# Editing a minibinder against an Actinomycetota metallophosphoesterase

The surface covered by this minibinder was a patch of loops and short helical segments on a metallophosphoesterase from Actinomycetota. It combined exposed aliphatic side chains, a pair of tryptophans and several arginines.

Target sequence: MPPLVIAHVSDLHLGADDPLAVRTLAADVAAATPTLTVVTGDCTMRARPSQFRAAAALLDRLPTPRLVVPGNHDVPLSVPARALRPYTRYRAAICADLDPLVRTPGLTALGLNSMPRWRWKNGAVTGTQAGALVDHLGAATPGVRLLALHHPPFATGAAGIVGRNRLEHALAAARVDLVLAGHTHVPRSRRVPLAGGHAVVEVVAGTATSRRVRGTPRSWTLIRIDAGTIEVTPREEHAGTWQPTQPTRYPLA

Starting binder, 84 residues: MKIELITRDEMNQLLFLLYYTLEEEGEPYTLRVEGNVQHYEIIADDFDEGETALLDLYRFIKDGEPSYMMHVRLGDEEIIIAVR

Structure prediction before any mutation:
């Protein structure tokens, strides 16, 4: 298979962003020549129309094809708007499809909206979404299989998502290779064993552009898949300059 | 008319968000919260009365009145949200 290059960007938080990171992000991402750009939610800080406009402008500068999902901050905080128009602004400004599917040579990527309108911060994956995962990423699907969602699916305790068990079963049944998430603002990756002798690589990106950092610099994550190896490299921002950190390598199962 | 059933925890989160954001929503709305014996109606831009009604409702919920229905109207759209 030809090399796959995935740019994993997350938690832009337009409205509470660092302007220098916003100005410099797109050029650094473009220099990696990604075959897919994945944005795992929280494009805005408060889901306001001006923040969605700013987020759309930033996303328009990122390489295509792009796969974008909403995060908890992309749903209006106001109860009337949340109850009646939970995704209207996101769909108009960012992406009409909340569970988008992108196919490129050697890669099938599914996004899932993990932010229900009835919860403030916690994510959820419905049975319908788990079924769609198996339908689109099932074992007959050729090439690399990727899931993107905002909320890390293997988090435990109060941070856990509703529907974790059904999602894990779907990931194992479909033999998904990669799960990309955000939410925590702290980049990490790991290999997670699943049923049936399968394992998935979970990649959690940091915040690319938020002023609110959590003990680590702003970053986006470069993922290269070549010759049976997944290489995960966070690229950290320091005063407008983006530098790679030490990569971590996983076998492609 | 849409009717949605949610958990008590989810309703409590919505009521808290309503109180937290009362000043921040500019589009007019009508919200009616119905319990077993009391009804609360909140109209946009009446912040002081809305806040008092929500604080009273929140205290009432904490004291054990279990059944709630929230009727929300925003422009031409409406939804009923009830605890299952």
């Amino acid at each position: 298979m030809p090399p796959l290059v995935i740019a994993h960007v997350s938690d832009l938080h337009l409205g509470a962003d660092d302007p220098l990171a916003v100005r410099t992000l797109a050029a650094d991402v473009a220099a990696a020549t990604p075959t897919l750009t994945v944005v795992t939610g929280d494009c805005t800080m408060r889901a306001r129309p001006s923040q969605f406009r700013a987020a759309a402008a930033l996303l328009d500068r990122l390489p295509t094809p792009r796969l974008v999902v909403p995060g908890n901050h992309d749903v209006p905080l106001s109860v009337p708007a949340r109850a009646l128009r939970p995704y209207t602004r996101y769909r108009a400004a960012i992406c009409a499809d909340l569970d988008p599917l992108v196919r490129t040579p050697g890669l099938t990527a599914l996004g899932l909206n993990s932010m229900p309108r009835w919860r403030w911060k916690n994510g959820a994956v419905t049975g319908t979404q788990a079924g769609a995962l198996v339908d689109h990423l099932g074992a007959a699907t050729p090439g690399v299989r990727l899931l993107a969602l905002h909320h890390p699916p293997f988090a435990t305790g109060a941070a856990g998502i509703v529907g974790r068990n059904r999602l894990e079963h779907a990931l194992a049944a479909a033999r998904v290779d990669l799960v990309l998430a955000g939410h925590t603002h702290v980049p990490r990756s790991r290999r997670v064993p699943l049923a049936g002798g399968h394992a998935v690589v979970e990649v959690v990106a940091g915040t690319a552009t938020s002023r609110r950092v959590r003990g680590t610099p702003r970053s986006w994550t470069l993922i290269r898949i070549d010759a049976g190896t997944i290489e995960v490299t966070p690229r950290e921002e320091h005063a407008g300059t983006w530098q790679p950190t030490q990569p971590t390598r996983y076998p492609l199962a | 008319m849409k009717i949605e059933l949610i958990t008590r925890d989810e309703m409590n989160q919505l009521l808290f968000l309503l109180y937290y954001t009362l000043e921040e929503e500019g589009e007019p709305y009508t919200l009616r919260v119905e319990g077993n014996v009391q009804h609360y109606e909140i109209i946009a831009d009446d912040f002081d009365e809305g806040e008092t009604a929500l604080l009273d409702l929140y205290r009432f919920i904490k004291d054990g009145e279990p059944s709630y229905m929230m009727h929300v109207r925003l422009g031409d759209e409406e939804i009923i949200i009830a605890v299952r």

Every structure and outcome described here came from computation, and none from experiment. Each mutant was built on, and compared with, the best design up to that point, called the parent sequence. All edits were made in the binder.

## D9W, E10Q and L18F

Compared with the parent sequence, the binder carrying D9W, E10Q and L18F showed a large loss of predicted affinity. In the binder's first helix, D9 and E10 had formed salt bridges with target R119, while E10 lay against target W118 and L18 against target V79. The mutant could not be placed reliably. Removing two negative charges and adding bulk were both plausible causes.

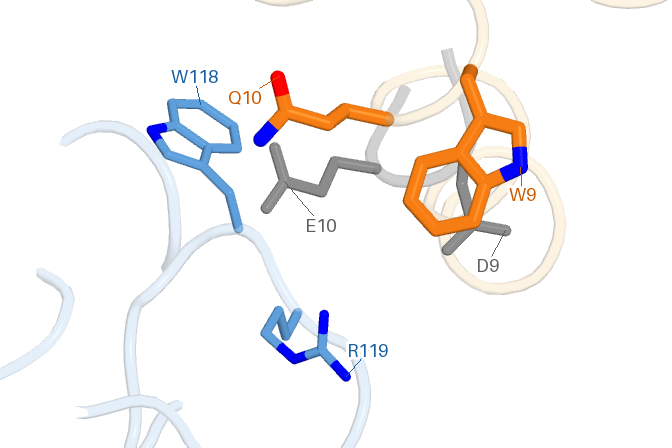
E10Q and D9W beside target W118 and R119, with old side chains in gray, new ones in orange and target residues in blue. Each close-up shows one of several predicted models, with close polar atoms joined by dashes; the text counts only contacts that most of the models share.

## E10Y and Q13W

The pair E10Y and Q13W greatly worsened modelled binding. Tyrosine could not reproduce the salt bridge from binder E10 to target R119, and tryptophan replaced the slender amide with which binder Q13 had hydrogen-bonded to the backbone of target W120. No dependable pose emerged, and either edit could have been responsible.

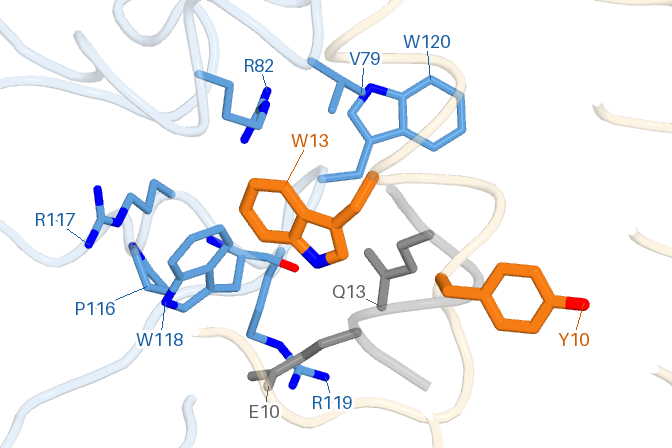
Q13W and E10Y, laid onto the parent's pose, near target W118, R119 and W120.

## K2R, F16D and I81N

The mutant with K2R, F16D and I81N was predicted to be a far better binder, and it became the parent sequence. Binder K2 had lacked a steady partner, whereas R2 hydrogen-bonded to the backbone of target A83, despite approaching the positive charge of target R117. Binder D16 lay against target W120, as F16 had, and added a hydrogen bond to it. Binder N81 gave up the isoleucine's contact with target W118.

The pose also shifted, bringing binder L14 and L17 onto target V79 and drawing binder E4 and I6 away from target W118. The gain could not be assigned to any one edit.

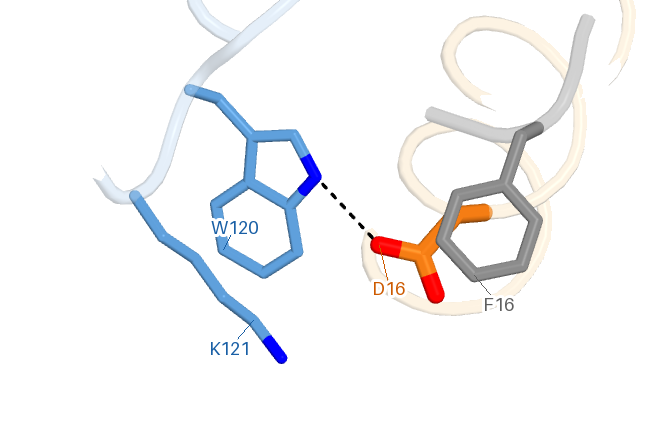
F16D near target W120 and K121, with the old binder laid onto the new pose.

## V72L

Relative to the new parent sequence, V72L brought a large loss of computed affinity. Binder V72, on the fifth strand, had nestled against target P80, A83 and L84. Leucine reached only P80 and L84, and binder L17 separated from target L77. Since both side chains are hydrophobic, the result suggested that the shorter, β-branched valine had the better shape.

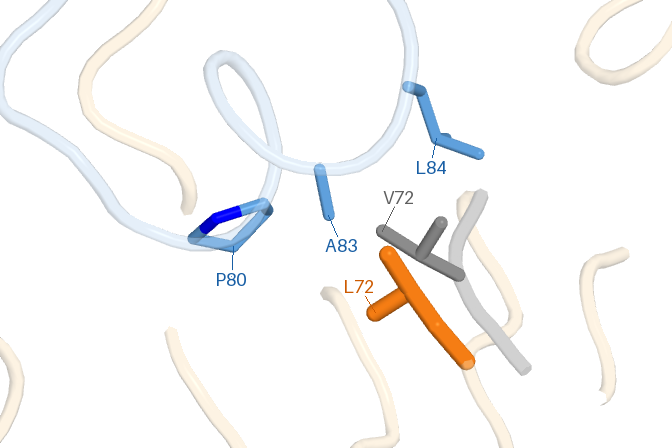
V72L beside target P80, A83 and L84.

## L17Y, Y20W and E27T

Together, L17Y, Y20W and E27T left predicted binding about the same, and the parent sequence was kept. Binder Y17 preserved the leucine's packing with target L77, V79, R82 and W120, and added hydrogen bonds to R82 and the L77 backbone. Binder W20 covered target L77 and W120 as the tyrosine had. In a binder loop, T27 lost the glutamate's hydrogen bond and packing with target S78. Gains and losses may have cancelled.

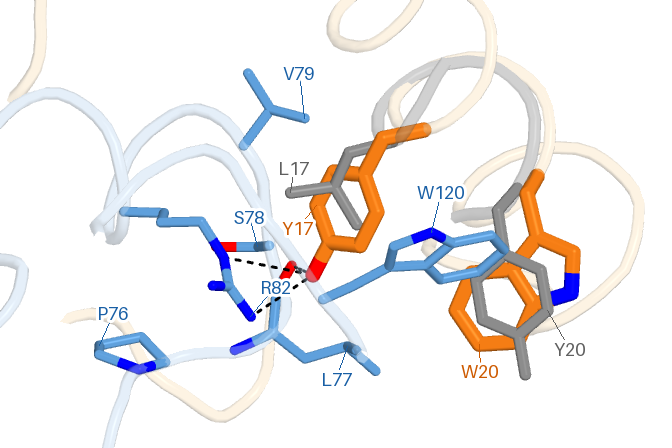
L17Y and Y20W with target L77, V79, R82 and W120.

## L17W and L74W

The combination of L17W and L74W was rated a far worse binder by the model. Binder W17 retained target R82 and W120 but lost L77 and V79. On the fifth strand, binder L74 had touched only target L84, while W74 also spread over P80, A81 and R85. Lost aliphatic packing at binder position 17 was one possible cause, although neither edit was tested alone.

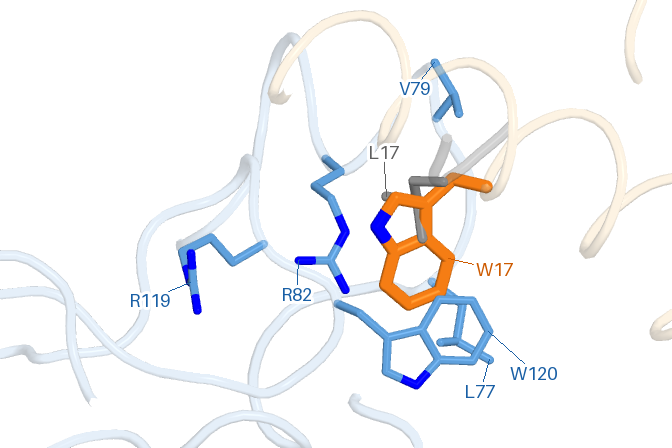
L17W among target L77, V79, R82 and W120.

## Q13M

Against the parent sequence, the Q13M binder showed a loss of predicted affinity. Methionine rested on target W118 just as glutamine had, but contacts elsewhere rearranged: binder L17 left target L77 and met W118, and binder R2 and D16 lost their hydrogen bonds to the target. The polar amide may have helped to seat the helix, though the local contact did not explain the difference.

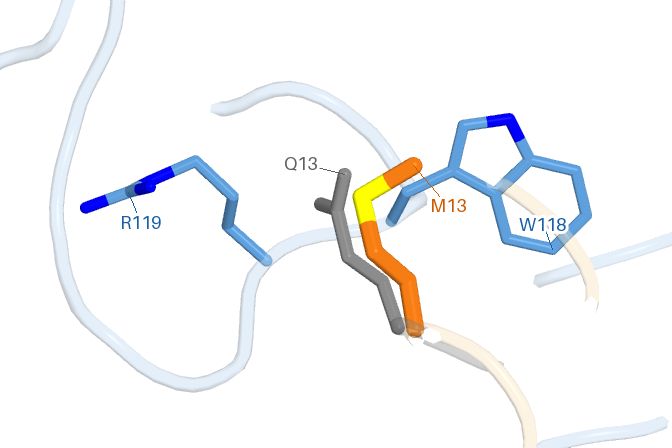
Q13M beside target W118 and R119.

## R2F

The single edit R2F worsened modelled binding. On the binder's first strand, it exchanged a hydrogen bond to the backbone of target A83 for packing against target L84, and binder D16 lost its bond to target W120. Removing the positive charge near target R117 apparently did not make up for replacing a flexible polar side chain with a ring.

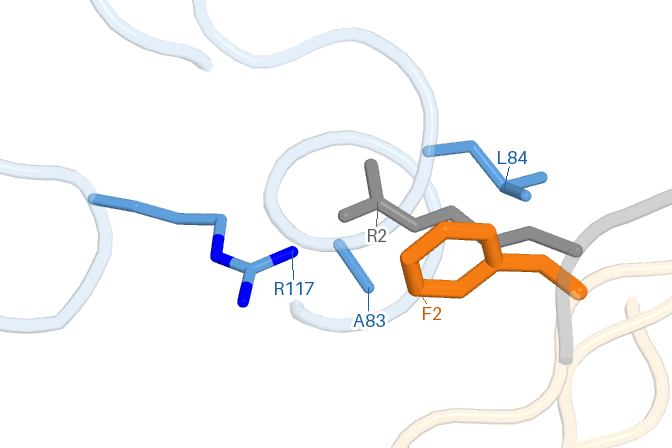
R2F near target A83, L84 and R117.

## R2G, M70E and L74E

The prediction for R2G, M70E and L74E was a far worse binder, with no reliable placement on the target. Glycine removed the side chain that had bonded to target A83. Binder M70 had lain against target A83 and W118, and binder L74 against target L84. Putting carboxylates on these nonpolar surfaces probably carried a desolvation cost, though the three effects could not be separated.

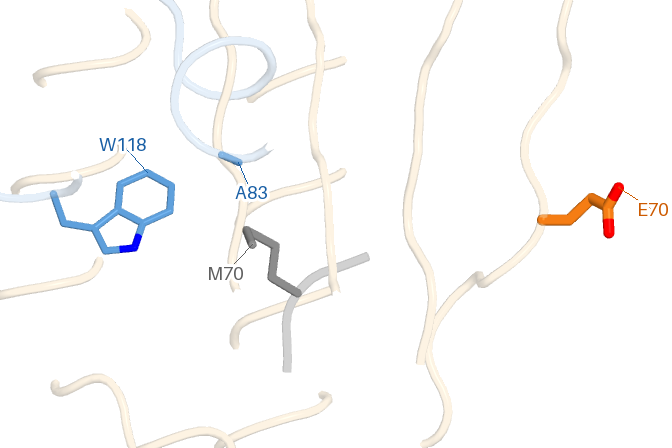
M70E, laid onto the parent's pose, beside target A83 and W118.

## Q13W, D45Q and D48H

In comparison with the parent sequence, the binder carrying Q13W, D45Q and D48H showed a steep fall in expected affinity. Its pose was uncertain. Binder Q13 had touched target W118, and binder D45, in a loop, had made a salt bridge with target R48 that neutral glutamine could not replace. Binder D48 had no steady partner. Both mutants containing Q13W fared badly, but both also removed a salt bridge, so the tryptophan's role remained unresolved.

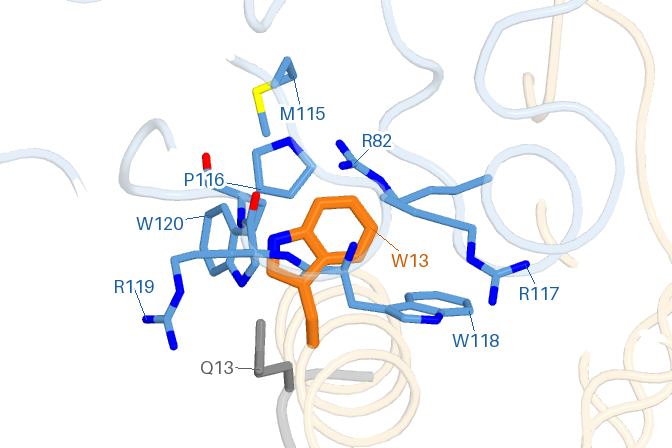
Q13W, laid onto the parent's pose, near target R82, W118, R119 and W120.

## A44E

On its own, A44E weakened predicted binding. Binder A44, in a loop, had only grazed target S78, and glutamate formed a hydrogen bond to it. The pose shifted, however. Binder D48 gained a salt bridge with target R85, while binder R2, Q13 and L14 lost contacts with target A83, W118 and V79, respectively. Accommodating the longer side chain may have cost more than the new bonds returned.

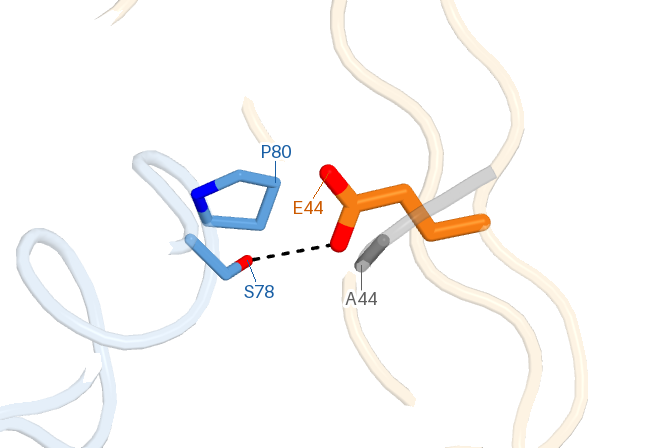
A44E beside target S78 and P80.

## Y20R, I42F and F47L

The mutant with Y20R, I42F and F47L was computed to be a much poorer binder. Binder R20 kept the tyrosine's contact with target W120 but lost L77. Binder F42 sat on target P80 as isoleucine had, and binder L47 lost the phenylalanine's glancing contacts with target R85 and R89. The pose moved as well. Reduced hydrophobic coverage was a possible cause, but no edit was isolated.

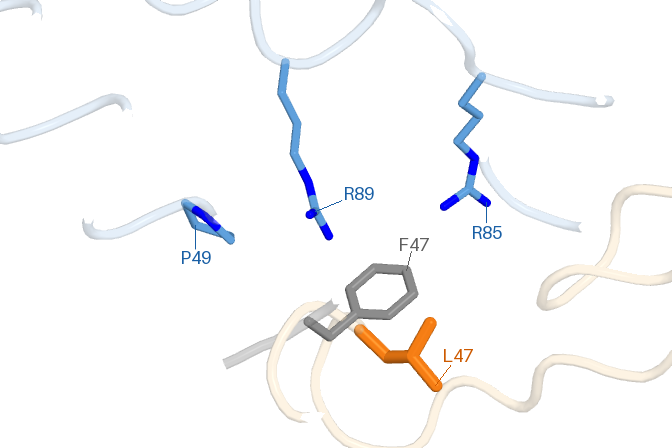
F47L near target P49, R85 and R89.

## D48M and L55Y

Relative to the parent sequence, D48M with L55Y produced a large loss of modelled affinity and left no trustworthy pose. Binder D48 had made no lasting target contact, and binder L55, on the fourth strand, had only brushed target V79. These contacts explained little. The tyrosine may have crowded the interface, or the loop may have needed its negative charge near the target's arginines.

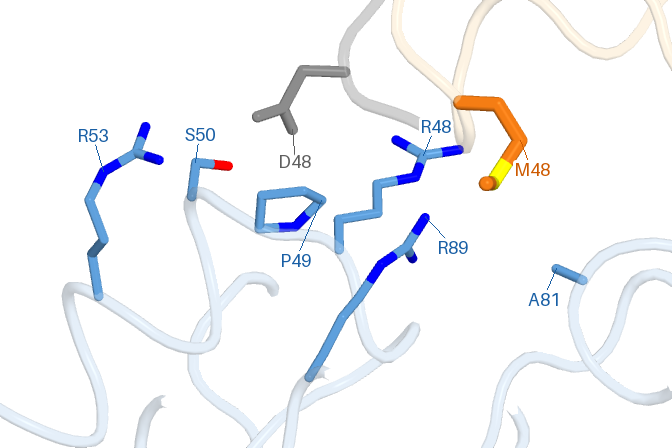
D48M, laid onto the parent's pose, near target R48, R53, A81 and R89.

## A44S and I79A

The pair A44S and I79A improved predicted binding, and both edits entered the parent sequence. Binder S44 touched target S78 as lightly as alanine had, and binder position 79, on the sixth strand, had no steady target contact before or after. Elsewhere, binder D46 and D48 gained salt bridges with target R46 and R85, respectively, while binder D45 lost its bridge to target R48. The benefit therefore seemed indirect. The hydrogen bonds from binder R2 and D16 also disappeared, suggesting that neither was essential.

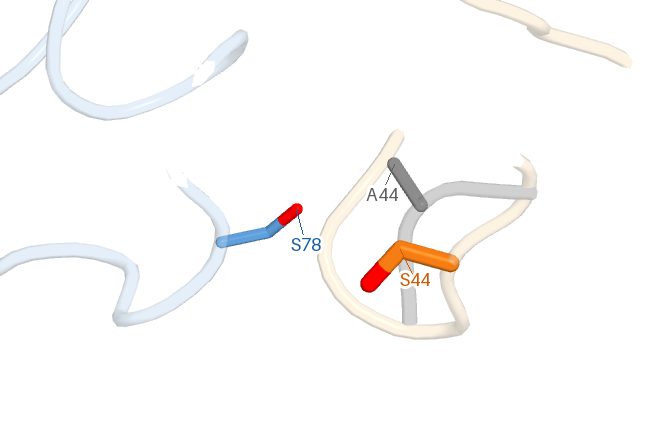
A44S beside target S78.

## N81I

The N81I mutant was predicted to be a better binder and became the parent sequence. Asparagine had made no steady contact from this sixth-strand position, whereas isoleucine packed against target W118. Binder E4 and I6 joined it there, and binder Q13 left the ring to hydrogen-bond with the backbone of target W120. A nonpolar side chain apparently helped to enclose W118. Because this edit restored the starting residue, it suggested that the earlier triple mutant had improved despite I81N.

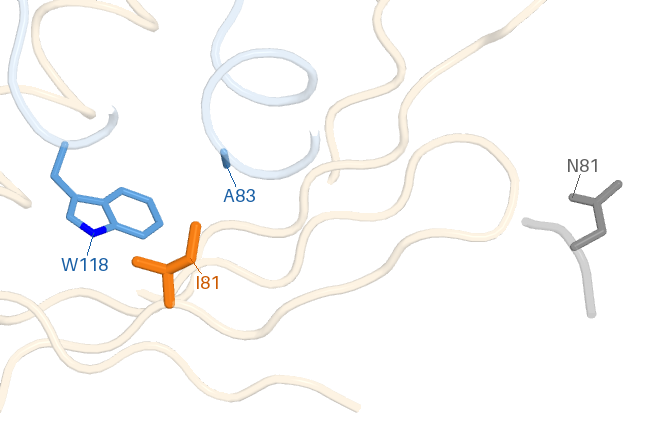
N81I near target A83 and W118, with the old binder laid onto the new pose.

## E4F

Compared with the parent sequence, the E4F binder showed essentially no change in computed affinity, and the edit was not kept. Binder E4 already lay against target W118. Phenylalanine preserved that contact and added one with target R117, but the extra packing brought no evident benefit.

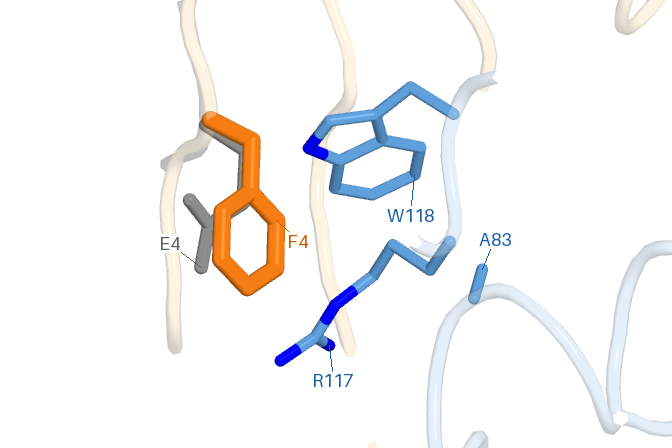
E4F beside target A83, R117 and W118.

## What the target wanted from a binder

The best design was the parent sequence obtained with N81I. It differed from the start by K2R, F16D, A44S and I79A, had a confidently modelled interface, and was predicted to bind far better.

Final binder: MRIELITRDEMNQLLDLLYYTLEEEGEPYTLRVEGNVQHYEIISDDFDEGETALLDLYRFIKDGEPSYMMHVRLGDEEAIIAVR

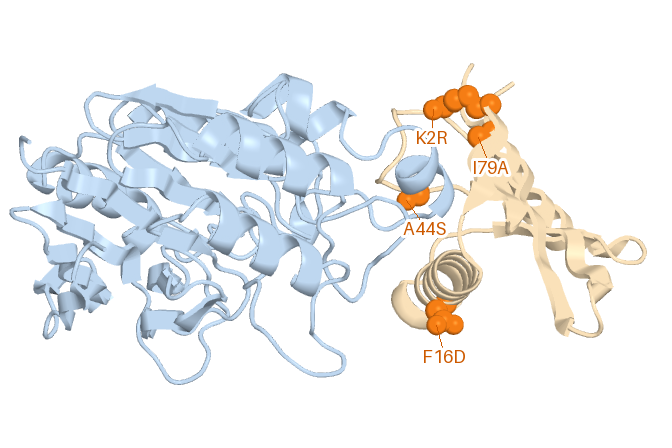
The final complex, with the target in pale blue, the binder in pale orange and side chains that differ from the start as orange spheres.

The predictions favored a closely fitted hydrophobic centre. Binder I6, L14 and I81 gathered around target W118, with isoleucine preferred to asparagine at position 81. Binder L17 and Y20 spanned target L77 and W120, binder L18 and L55 covered target V79, and compact binder V72 met target P80 and L84. Tyrosine at binder position 17 and tryptophan at 20 were tolerated in a mutant that preserved their packing.

Around this centre, the predictions favored polar and acidic side chains. The binder did better with glutamine than methionine at position 13, and with arginine than phenylalanine at position 2. Binder D9, E25, D45, D46, D48, E51 and E77 paired with the target's arginines, and the best design kept a small residue at loop position 44.

The models disfavored leucine at binder position 72 and glutamate at 44. Less directly, the combined edits argued against removing the peripheral acids, placing charges at binder positions 70 and 74, or introducing large rings at 13, 18 and 55. An added contact was not enough by itself to improve predicted binding.